The target is a DUF2922 domain-containing protein from Eubacteriales, and this sequence may be just one domain of it: MAEITKKNLVLTFGTGAGKEVKITIAKPKEGLTSGEISSAMTTIIAANALGEDSLVATKVSAKYVVQQTEAITLA

The binder is a nanobody (VHH), numbered sequentially along its chain, and starts as: QVQLQESGGGLVQAGGSLRLSCAAAGRTSSIRVVGWFRQAPGKEREFVGTMRFRKGKTYYADSVKGRFIISRDNAKNTVYLQMNSLKPEDTAVYYCAAFAPGGDETHYIAYWGQGTQVTVSS

Computed backbone of the complex, before any changes:
């Protein structure tokens, strides 16, 4: 009855100015390990492109955010 | 929201050139950054180059500097990767990615293409 309708990988980075920047990746690859996610975050930092006044520089956290729909049978 | 499609991959001899295209469709006006990444078999995806639209700045991985050039054609909503002096170590699936605001200025939504294979024979 429960149906997963959306799964996102949310990566949180710190900047040199003490702010946080989040990147949401829709439909993440199945079976990603924590090592692979950490490596992807390092790659994003190396890209030297994300952030406004100060670019992403450190890894803060990674998490999945999942949306589910569960039908309720009505009597 | 944004759909990306890479094209232009193929088989090429070492020393040769290819131009990859990343065509964007959908809500493309919000895109702030486009990047090229690659993944060789059995390896992690690695950064190749990025273009920040806000200031027009490009940045490249050391392994491709001077050989790869990112450009864009706003009329076609397309970003290119010109790959020159190709080496066998450039063999990989190449992906474009676009990064757009996800609601506020501290949040991006990343969109990825399906990838295009580049094979460089020695």
């Amino acid at each position: 009855m429960a149906e997963i309708t959306k799964k996102n990988l949310v990566l949180t980075f710190g900047t040199g100015a003490g702010k946080e920047v989040k990147i949401t990746i829709a439909k993440p690859k199945e079976g990603l390990t924590s090592g692979e996610i950490s490596s992807a975050m390092t790659t994003i930092i190396a890209a030297n492109a994300l952030g406004e006044d100060s670019l992403v520089a450190t890894k803060v956290s990674a998490k999945y955010v999942v949306q589910q729909t569960e039908a309720i049978t009505l009597a | 929201q944004v759909q990306l499609q890479e094209s232009g991959g193929g088989l090429v001899q070492a020393g040769g050139s290819l131009r990859l295209s990343c065509a964007a469709a959908g809500r493309t006006s919000s895109i702030r950054v486009v990047g090229w990444f690659r993944q060789a078999p059995g390896k992690e995806r690695e950064f190749v180059g990025t273009m920040r639209f806000r200031k027009g700045k490009t940045y490249y991985a050391d392994s491709v500097k001077g050989r790869f050039i990112i450009s864009r054609d706003n009329a076609k909503n397309t970003v290119y990767l010109q790959m020159n002096s190709l080496k066998p170590e450039d063999t990989a699936v190449y992906y474009c990615a676009a990064f757009a605001p996800g609601g506020d200025e501290t949040h991006y939504i990343a969109y990825w293409g399906q990838g295009t294979q580049v094979t460089v024979s020695s």

The target's site comprises a strand from K19 to I25, a helical face from S39 to A47, and a loop from N48 to L55. At the start, the binder's CDR3 runs along the strand, pairing backbones through T106, Y108 and A110. Its framework residues F37 and F47 rest on the helix, while R32 in CDR1 and R54 in CDR2 form salt bridges with target E52.

All structures and binding effects here are computed by a model, not measured. Each variant is built on the running best, initially the starting design.

## Variant 1

With T50F+H107W, predicted binding deteriorates sharply versus the running best. Before the change, T50 in CDR2 hydrogen-bonds to the backbone of target A47, and H107 in CDR3 to target T24. Phenylalanine has no hydroxyl to offer, and both replacements add bulk. The model cannot place this variant reliably, so its new contacts are unknown.

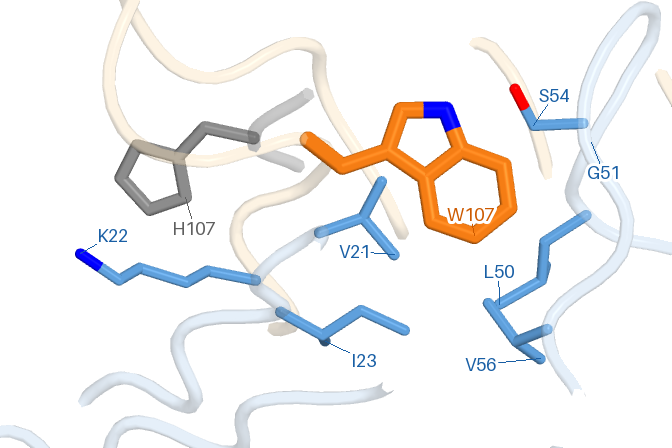
H107W near target K22 and I23, with the old side chain gray, the new one orange and target residues blue. The close-ups each come from a single predicted structure, whose polar contacts are dashed; the text goes by what most predictions agree on, which may be fewer bonds.

## Variant 2

R52S+T106V+Y108S is flagged for a large predicted loss of affinity. R52 in CDR2 originally touches target A49, and T106 pairs with target K22. Y108 lies against target V21 and L50 and hydrogen-bonds to the backbone of target G51. No dependable complex emerges, but serine is plausibly too small to cover that greasy patch.

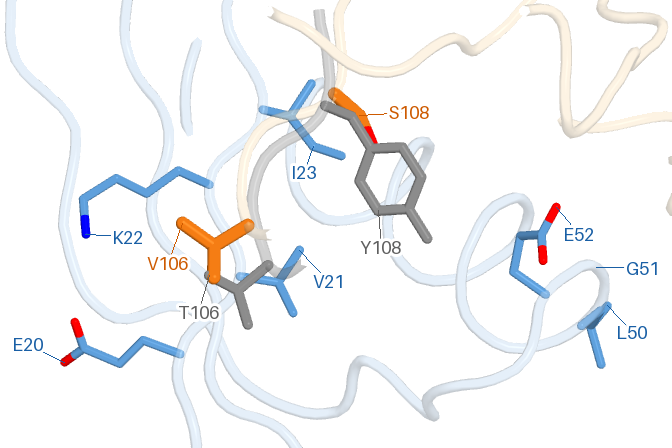
Y108S and T106V, with the target's E20 to I23 and L50 to E52.

## Variant 3

For F99V+E105Y, predicted affinity is far down. In CDR3, F99 spans target I23 and L50, while E105 sits near the like charge of target E52. Valine's shorter reach may outweigh any relief from repulsion, though the binding geometry is too uncertain to tell.

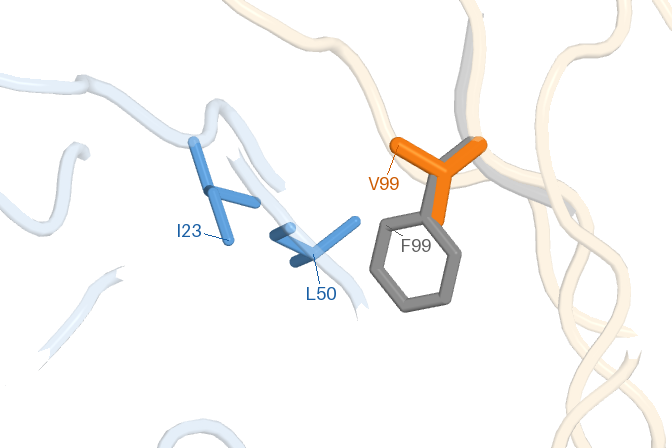
F99V laid onto the earlier design's pose, beside target I23 and L50.

## Variant 4

Applied to this binder, T50E+Y108V is predicted to be very detrimental. Glutamate puts a charge where threonine meets target A47 and A49, and valine removes the ring lying on target V21 and L50. Either could hurt, and there is no trustworthy structure to inspect.

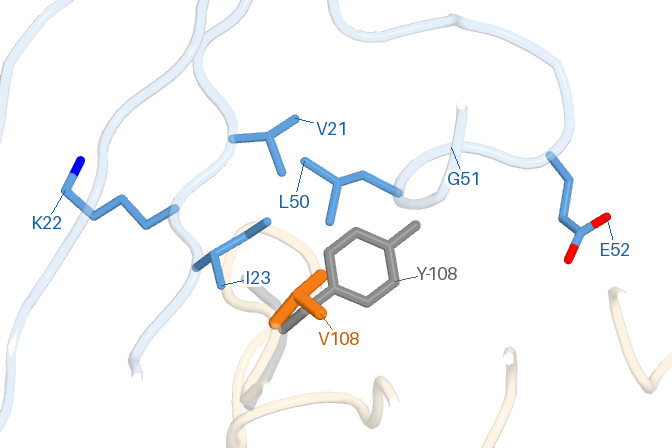
Y108V among target V21, I23, L50 and G51.

## Variant 5

Y59H+E105Q+Y108W decreases predicted binding. In CDR2, H59 keeps tyrosine's contact with target N48 but loses A47. Q105 rests against target E52 without the repulsion. W108 keeps the backbone pairing and reaches target I23, but gives up V21 and the hydrogen bond to G51. Binder F99 also loses target I23, so the larger ring may be displacing a neighbour here.

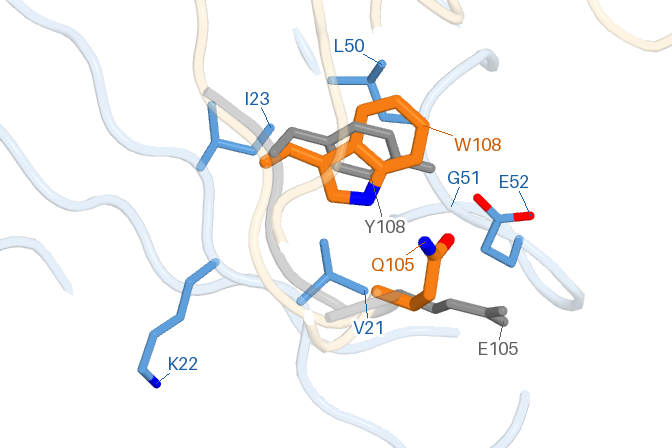
Y108W and E105Q, with target V21, I23, L50 and E52.

## Variant 6

With R52Y+Y59F, modelled binding falls far below the running best. Y52 adds a hydrogen bond to the backbone of target A49 and touches E52, but F59 leaves target A47 and only grazes N48. Binder T50 loses its hydrogen bond, and V33 and F99 lose target L50 and I23 respectively. The new bond apparently cannot offset this wider loosening.

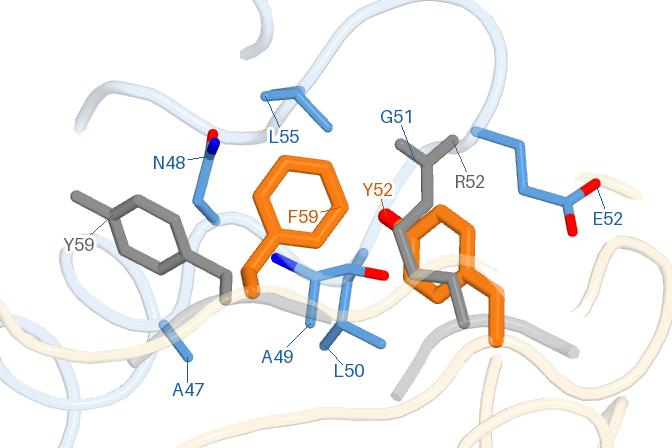
R52Y and Y59F beside target A47 to E52.

## Variant 7

T50D+Y59E points to a large loss of predicted affinity. Both original side chains contact the target's uncharged A47 to A49 stretch. Carboxylates are costly to bury without a positive partner, which is a possible explanation, although the model settles on no clear arrangement.

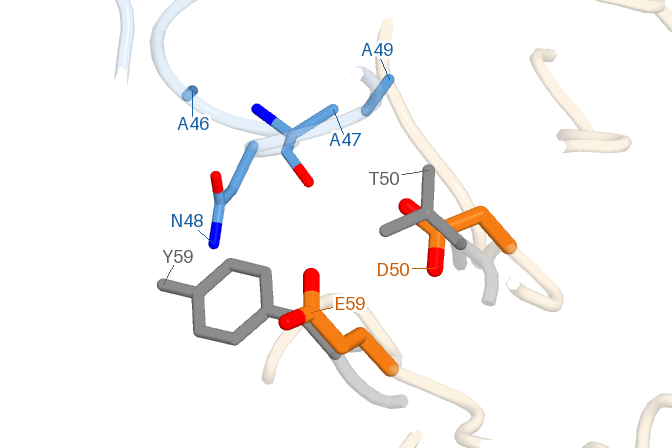
Y59E and T50D facing target A46 to A49.

## Variant 8

Predicted affinity drops steeply for R52Q+Y108T. Glutamine removes the binder's positive charge beside target A49, and threonine removes the ring over target V21 and L50. The complex is again unresolved, as with serine and valine at 108, though each came with other mutations.

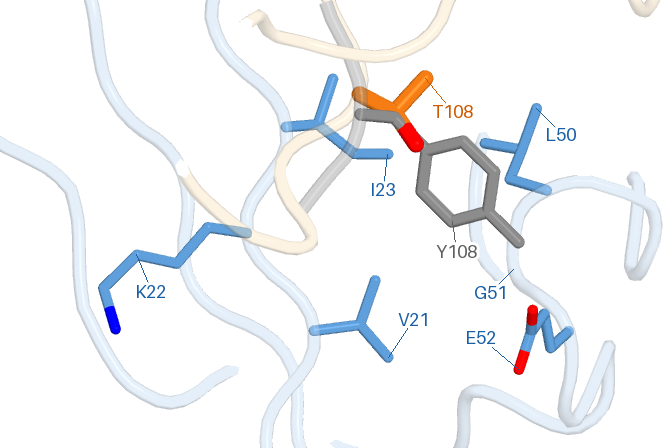
Y108T near target V21, I23 and L50.

## Variant 9

R52Y+Y108A is expected to be detrimental to binding. Y52 trades its contact with target A49 for hydrogen bonds to N48 and a contact with G51. A108 still pairs with target K22 and T24 but loses V21, L50 and G51. Backbone pairing can therefore survive without the ring, while the ring's own contacts probably add strength.

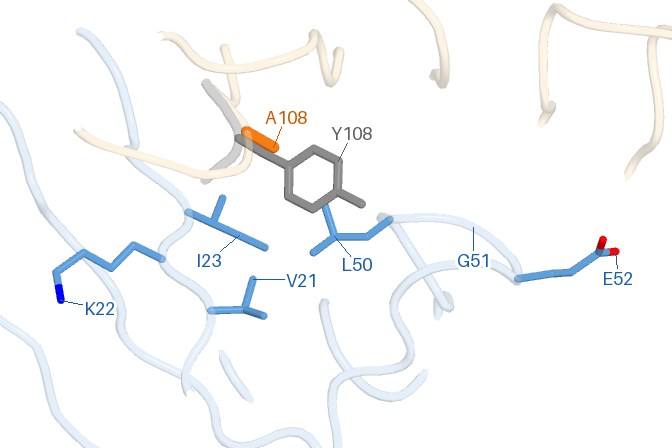
Y108A with the target's V21 to I23 and L50 to E52.

## Variant 10

T106V+I109F brings a large decrease in predicted binding. T106 binds target K22 through its backbone, which valine could also do, and I109 in CDR3 only brushes target T24. These contacts do not explain the result, and the variant yields no credible complex.

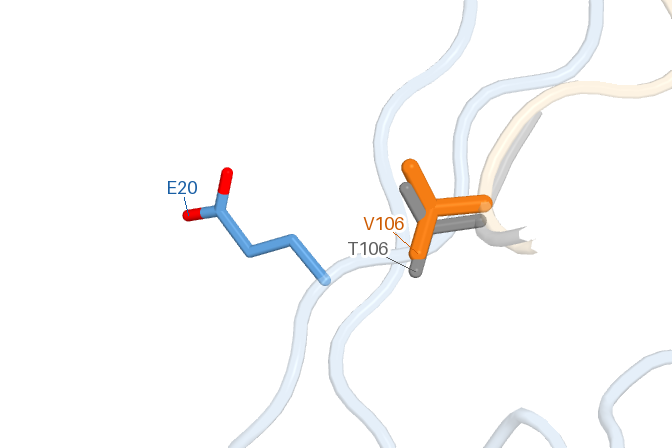
T106V beside target E20.

## Variant 11

With V33M+R54H+Y59E, predicted binding deteriorates versus the running best. M33 in CDR1 adds target A49 to valine's contact with L50. However, H54 loses the salt bridge to target E52, E59 leaves target A47 and N48, and binder T50 loses its hydrogen bond. The losses seem to outweigh methionine's longer reach.

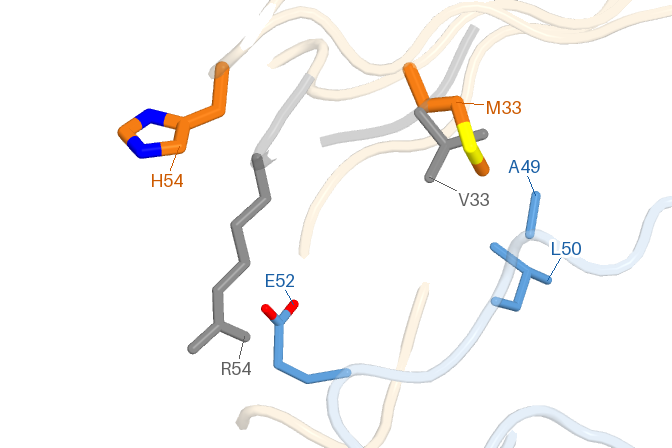
V33M and R54H near target A49, L50 and E52.

## Variant 12

Y59H+A110L is flagged for a predicted affinity gain and becomes the running best. H59 holds target A47 and N48, as tyrosine did. L110 keeps alanine's backbone bond to target T24 and adds contacts with I23 and I25, while binder T50 settles against target A47. Leucine against exposed isoleucines is a good hydrophobic match and the likelier cause, though neither mutation is tested alone.

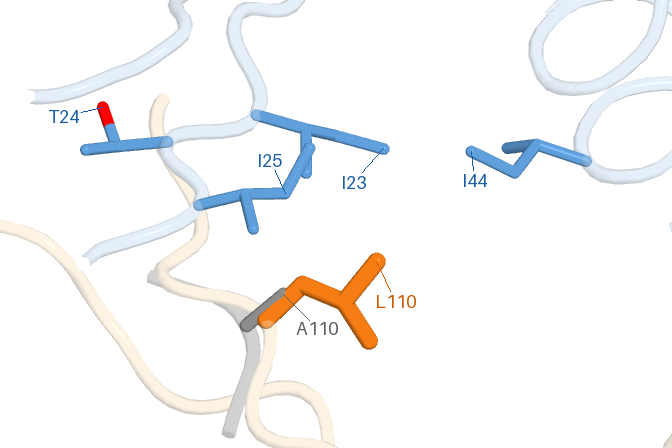
A110L with target I23, T24, I25 and I44.

## Variant 13

For E105Q+I109A, predicted affinity is down. Q105 removes the like charge near target E52 but finds no stable partner. A109 skims target T24 just as isoleucine did, and binder E44 loses target S39. Removing an apparent repulsion does not guarantee a gain, and the contacts say little about why.

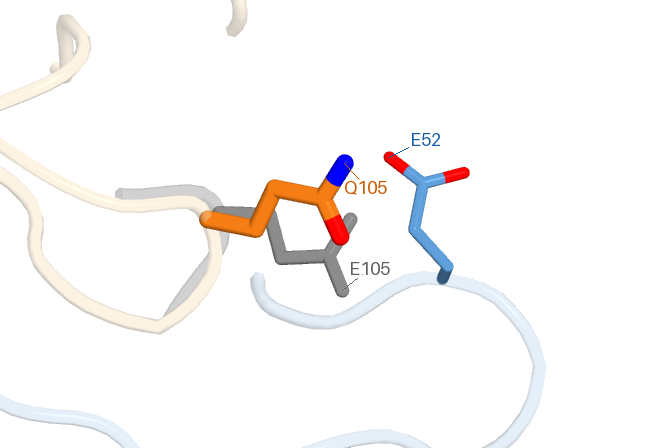
E105Q beside target E52.

## Variant 14

On this running best, E105Q+Y108W is predicted to harm binding. Q105 touches target E52. W108 keeps the backbone pairing and target L50 but loses V21 and the G51 hydrogen bond. Binder F99 loses target I23, and T50 no longer nestles against target A47. As in variant 5, tryptophan seems to fit this loop imperfectly.

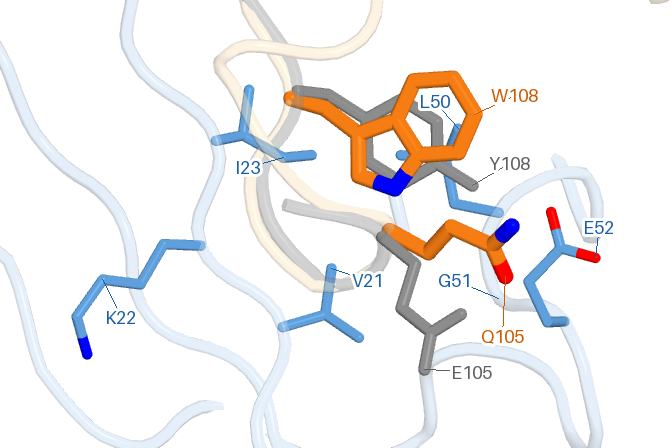
Y108W and E105Q, with target V21, L50, G51 and E52.

## Variant 15

T106W+Y108W lowers predicted binding. W106 keeps threonine's backbone bond and adds contacts with target K19 and V21. W108 again loses target V21 and G51, and binder F99 again loses target I23. The added surface at the end of the strand apparently fails to compensate.

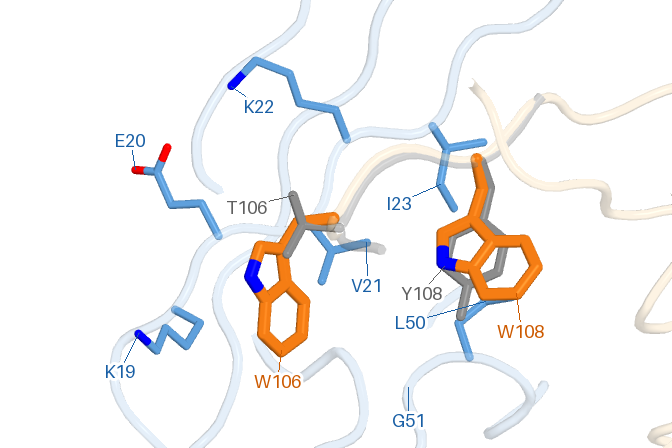
Y108W and T106W, with target K19, V21, I23 and L50.

## Variant 16

With P101A+I109A, predicted binding improves, and both mutations join the running best. Position 101 in CDR3 has no lasting target contact before or after, and 109 stays marginal to target T24. Binder V33 gains target A49, while E44 loses target S39 and H107 its hydrogen bond to target T24. These contacts do not explain the gain. Since I109A also appears in the weaker variant 13, releasing proline's backbone constraint may be what helps.

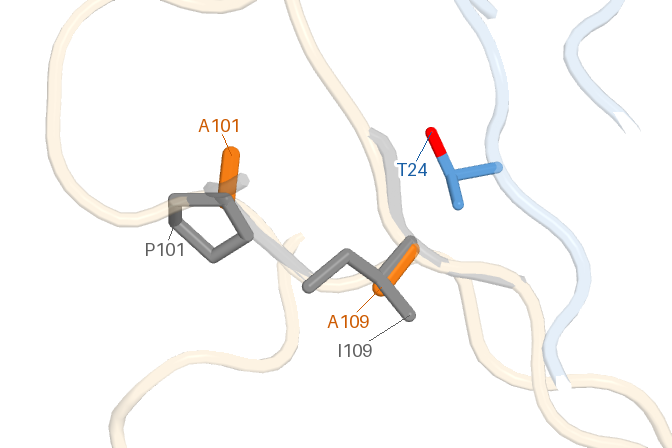
I109A and P101A, with target T24.

## Variant 17

T50Y+F99L+L110S signals a large predicted affinity loss. Tyrosine may crowd the spot where threonine meets target A47 and A49. Leucine shortens the side chain spanning target I23 and L50, and serine removes the hydrophobic cover on target I23 and I25. Without a reliable complex, these remain conjectures.

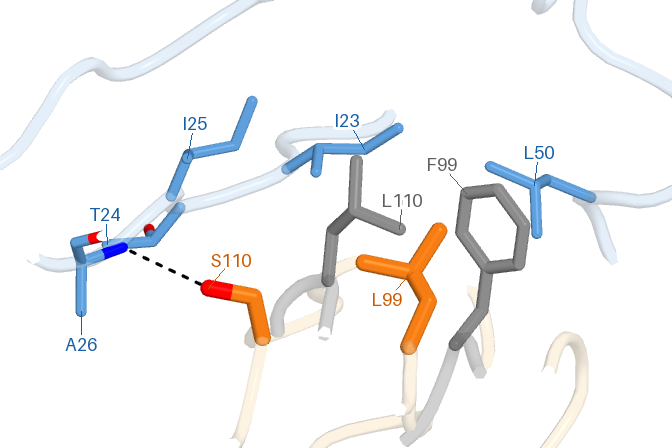
L110S and F99L near target I23, I25 and L50.

## Variant 18

Predicted affinity is sharply down for F99M+Y108F. M99 still touches target I23 and L50. F108 keeps target V21 and the backbone pairing but loses I23, L50 and, lacking a hydroxyl, the bond to G51. Binder V33 also loses target L50. Even conservative swaps seem able to loosen the hold on the target's loop.

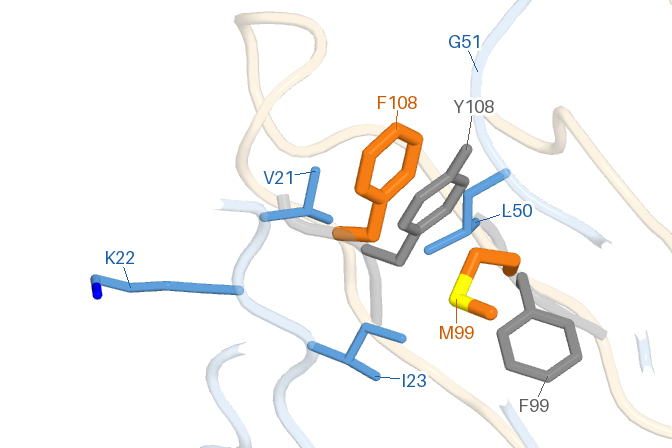
Y108F and F99M among target V21, I23, L50 and G51.

## Variant 19

G102L+T106W+Y108W is predicted to benefit binding and becomes the running best. L102 in CDR3, like glycine, makes no persistent target contact. W106 adds target K19 and V21. W108 gives up tyrosine's hydrogen bond to target G51 but now covers V21, I23, L50, G51 and E52. Binder F99 keeps target I23, and R32 regains its salt bridge to target E52.

The same tryptophans fare worse in variant 15, which lacks P101A, G102L and I109A. Some or all of those mutations may shape CDR3 so that the large rings fit.

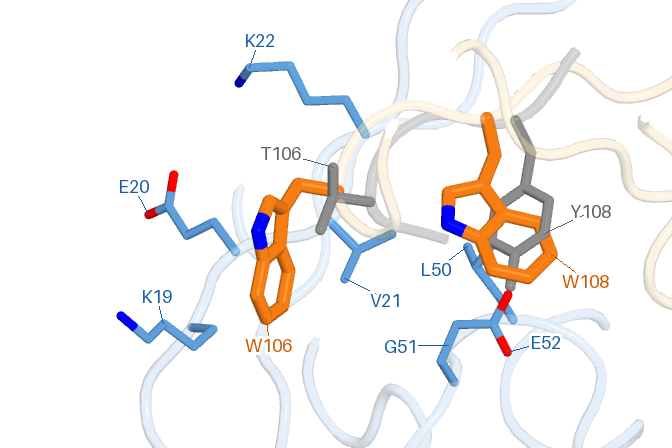
Y108W and T106W, with target K19, V21, L50 and E52.

## The final design

Variant 19 is the overall best, with a confidently modelled interface and far better predicted binding than the start. It carries Y59H+P101A+G102L+T106W+Y108W+I109A+A110L: QVQLQESGGGLVQAGGSLRLSCAAAGRTSSIRVVGWFRQAPGKEREFVGTMRFRKGKTHYADSVKGRFIISRDNAKNTVYLQMNSLKPEDTAVYYCAAFAALGDEWHWALYWGQGTQVTVSS

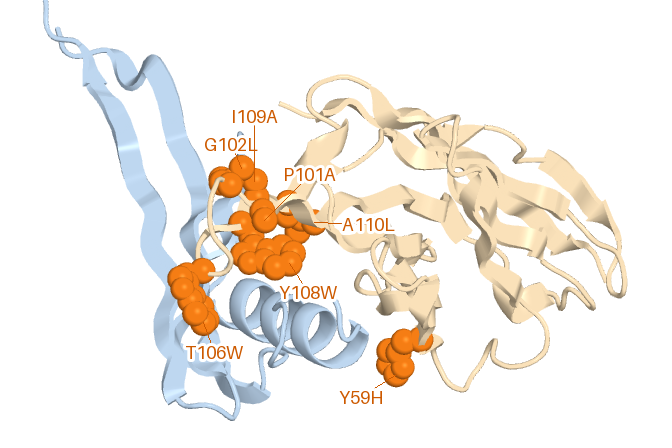
The whole final complex, with the target pale blue, the binder pale orange and the changed side chains as orange spheres.

The predictions favor a CDR3 that pairs with the backbone of target K22 and T24 while covering the hydrophobic surface alongside. That means phenylalanine at binder position 99, leucine at 110 against target I23 and I25, and a large aromatic with a polar group at 108. Tryptophans at 106 and 108 are favored only in the loop that also has A101, L102 and A109.

Around the target's helix and loop, the favored binder keeps aromatic F37 and F47, a small hydroxyl-bearing T50, and histidine or tyrosine at 59. It also keeps its arginines, with R32 pairing with target E52 and R52 bonding to the loop's backbone.

The predictions disfavor bulky or acidic residues at binder position 50, glutamate at 59, nonaromatic residues at 99, and small residues or phenylalanine at 108. No variant that replaces E105 improves. Because every variant combines mutations, these preferences are inferences from patterns across variants.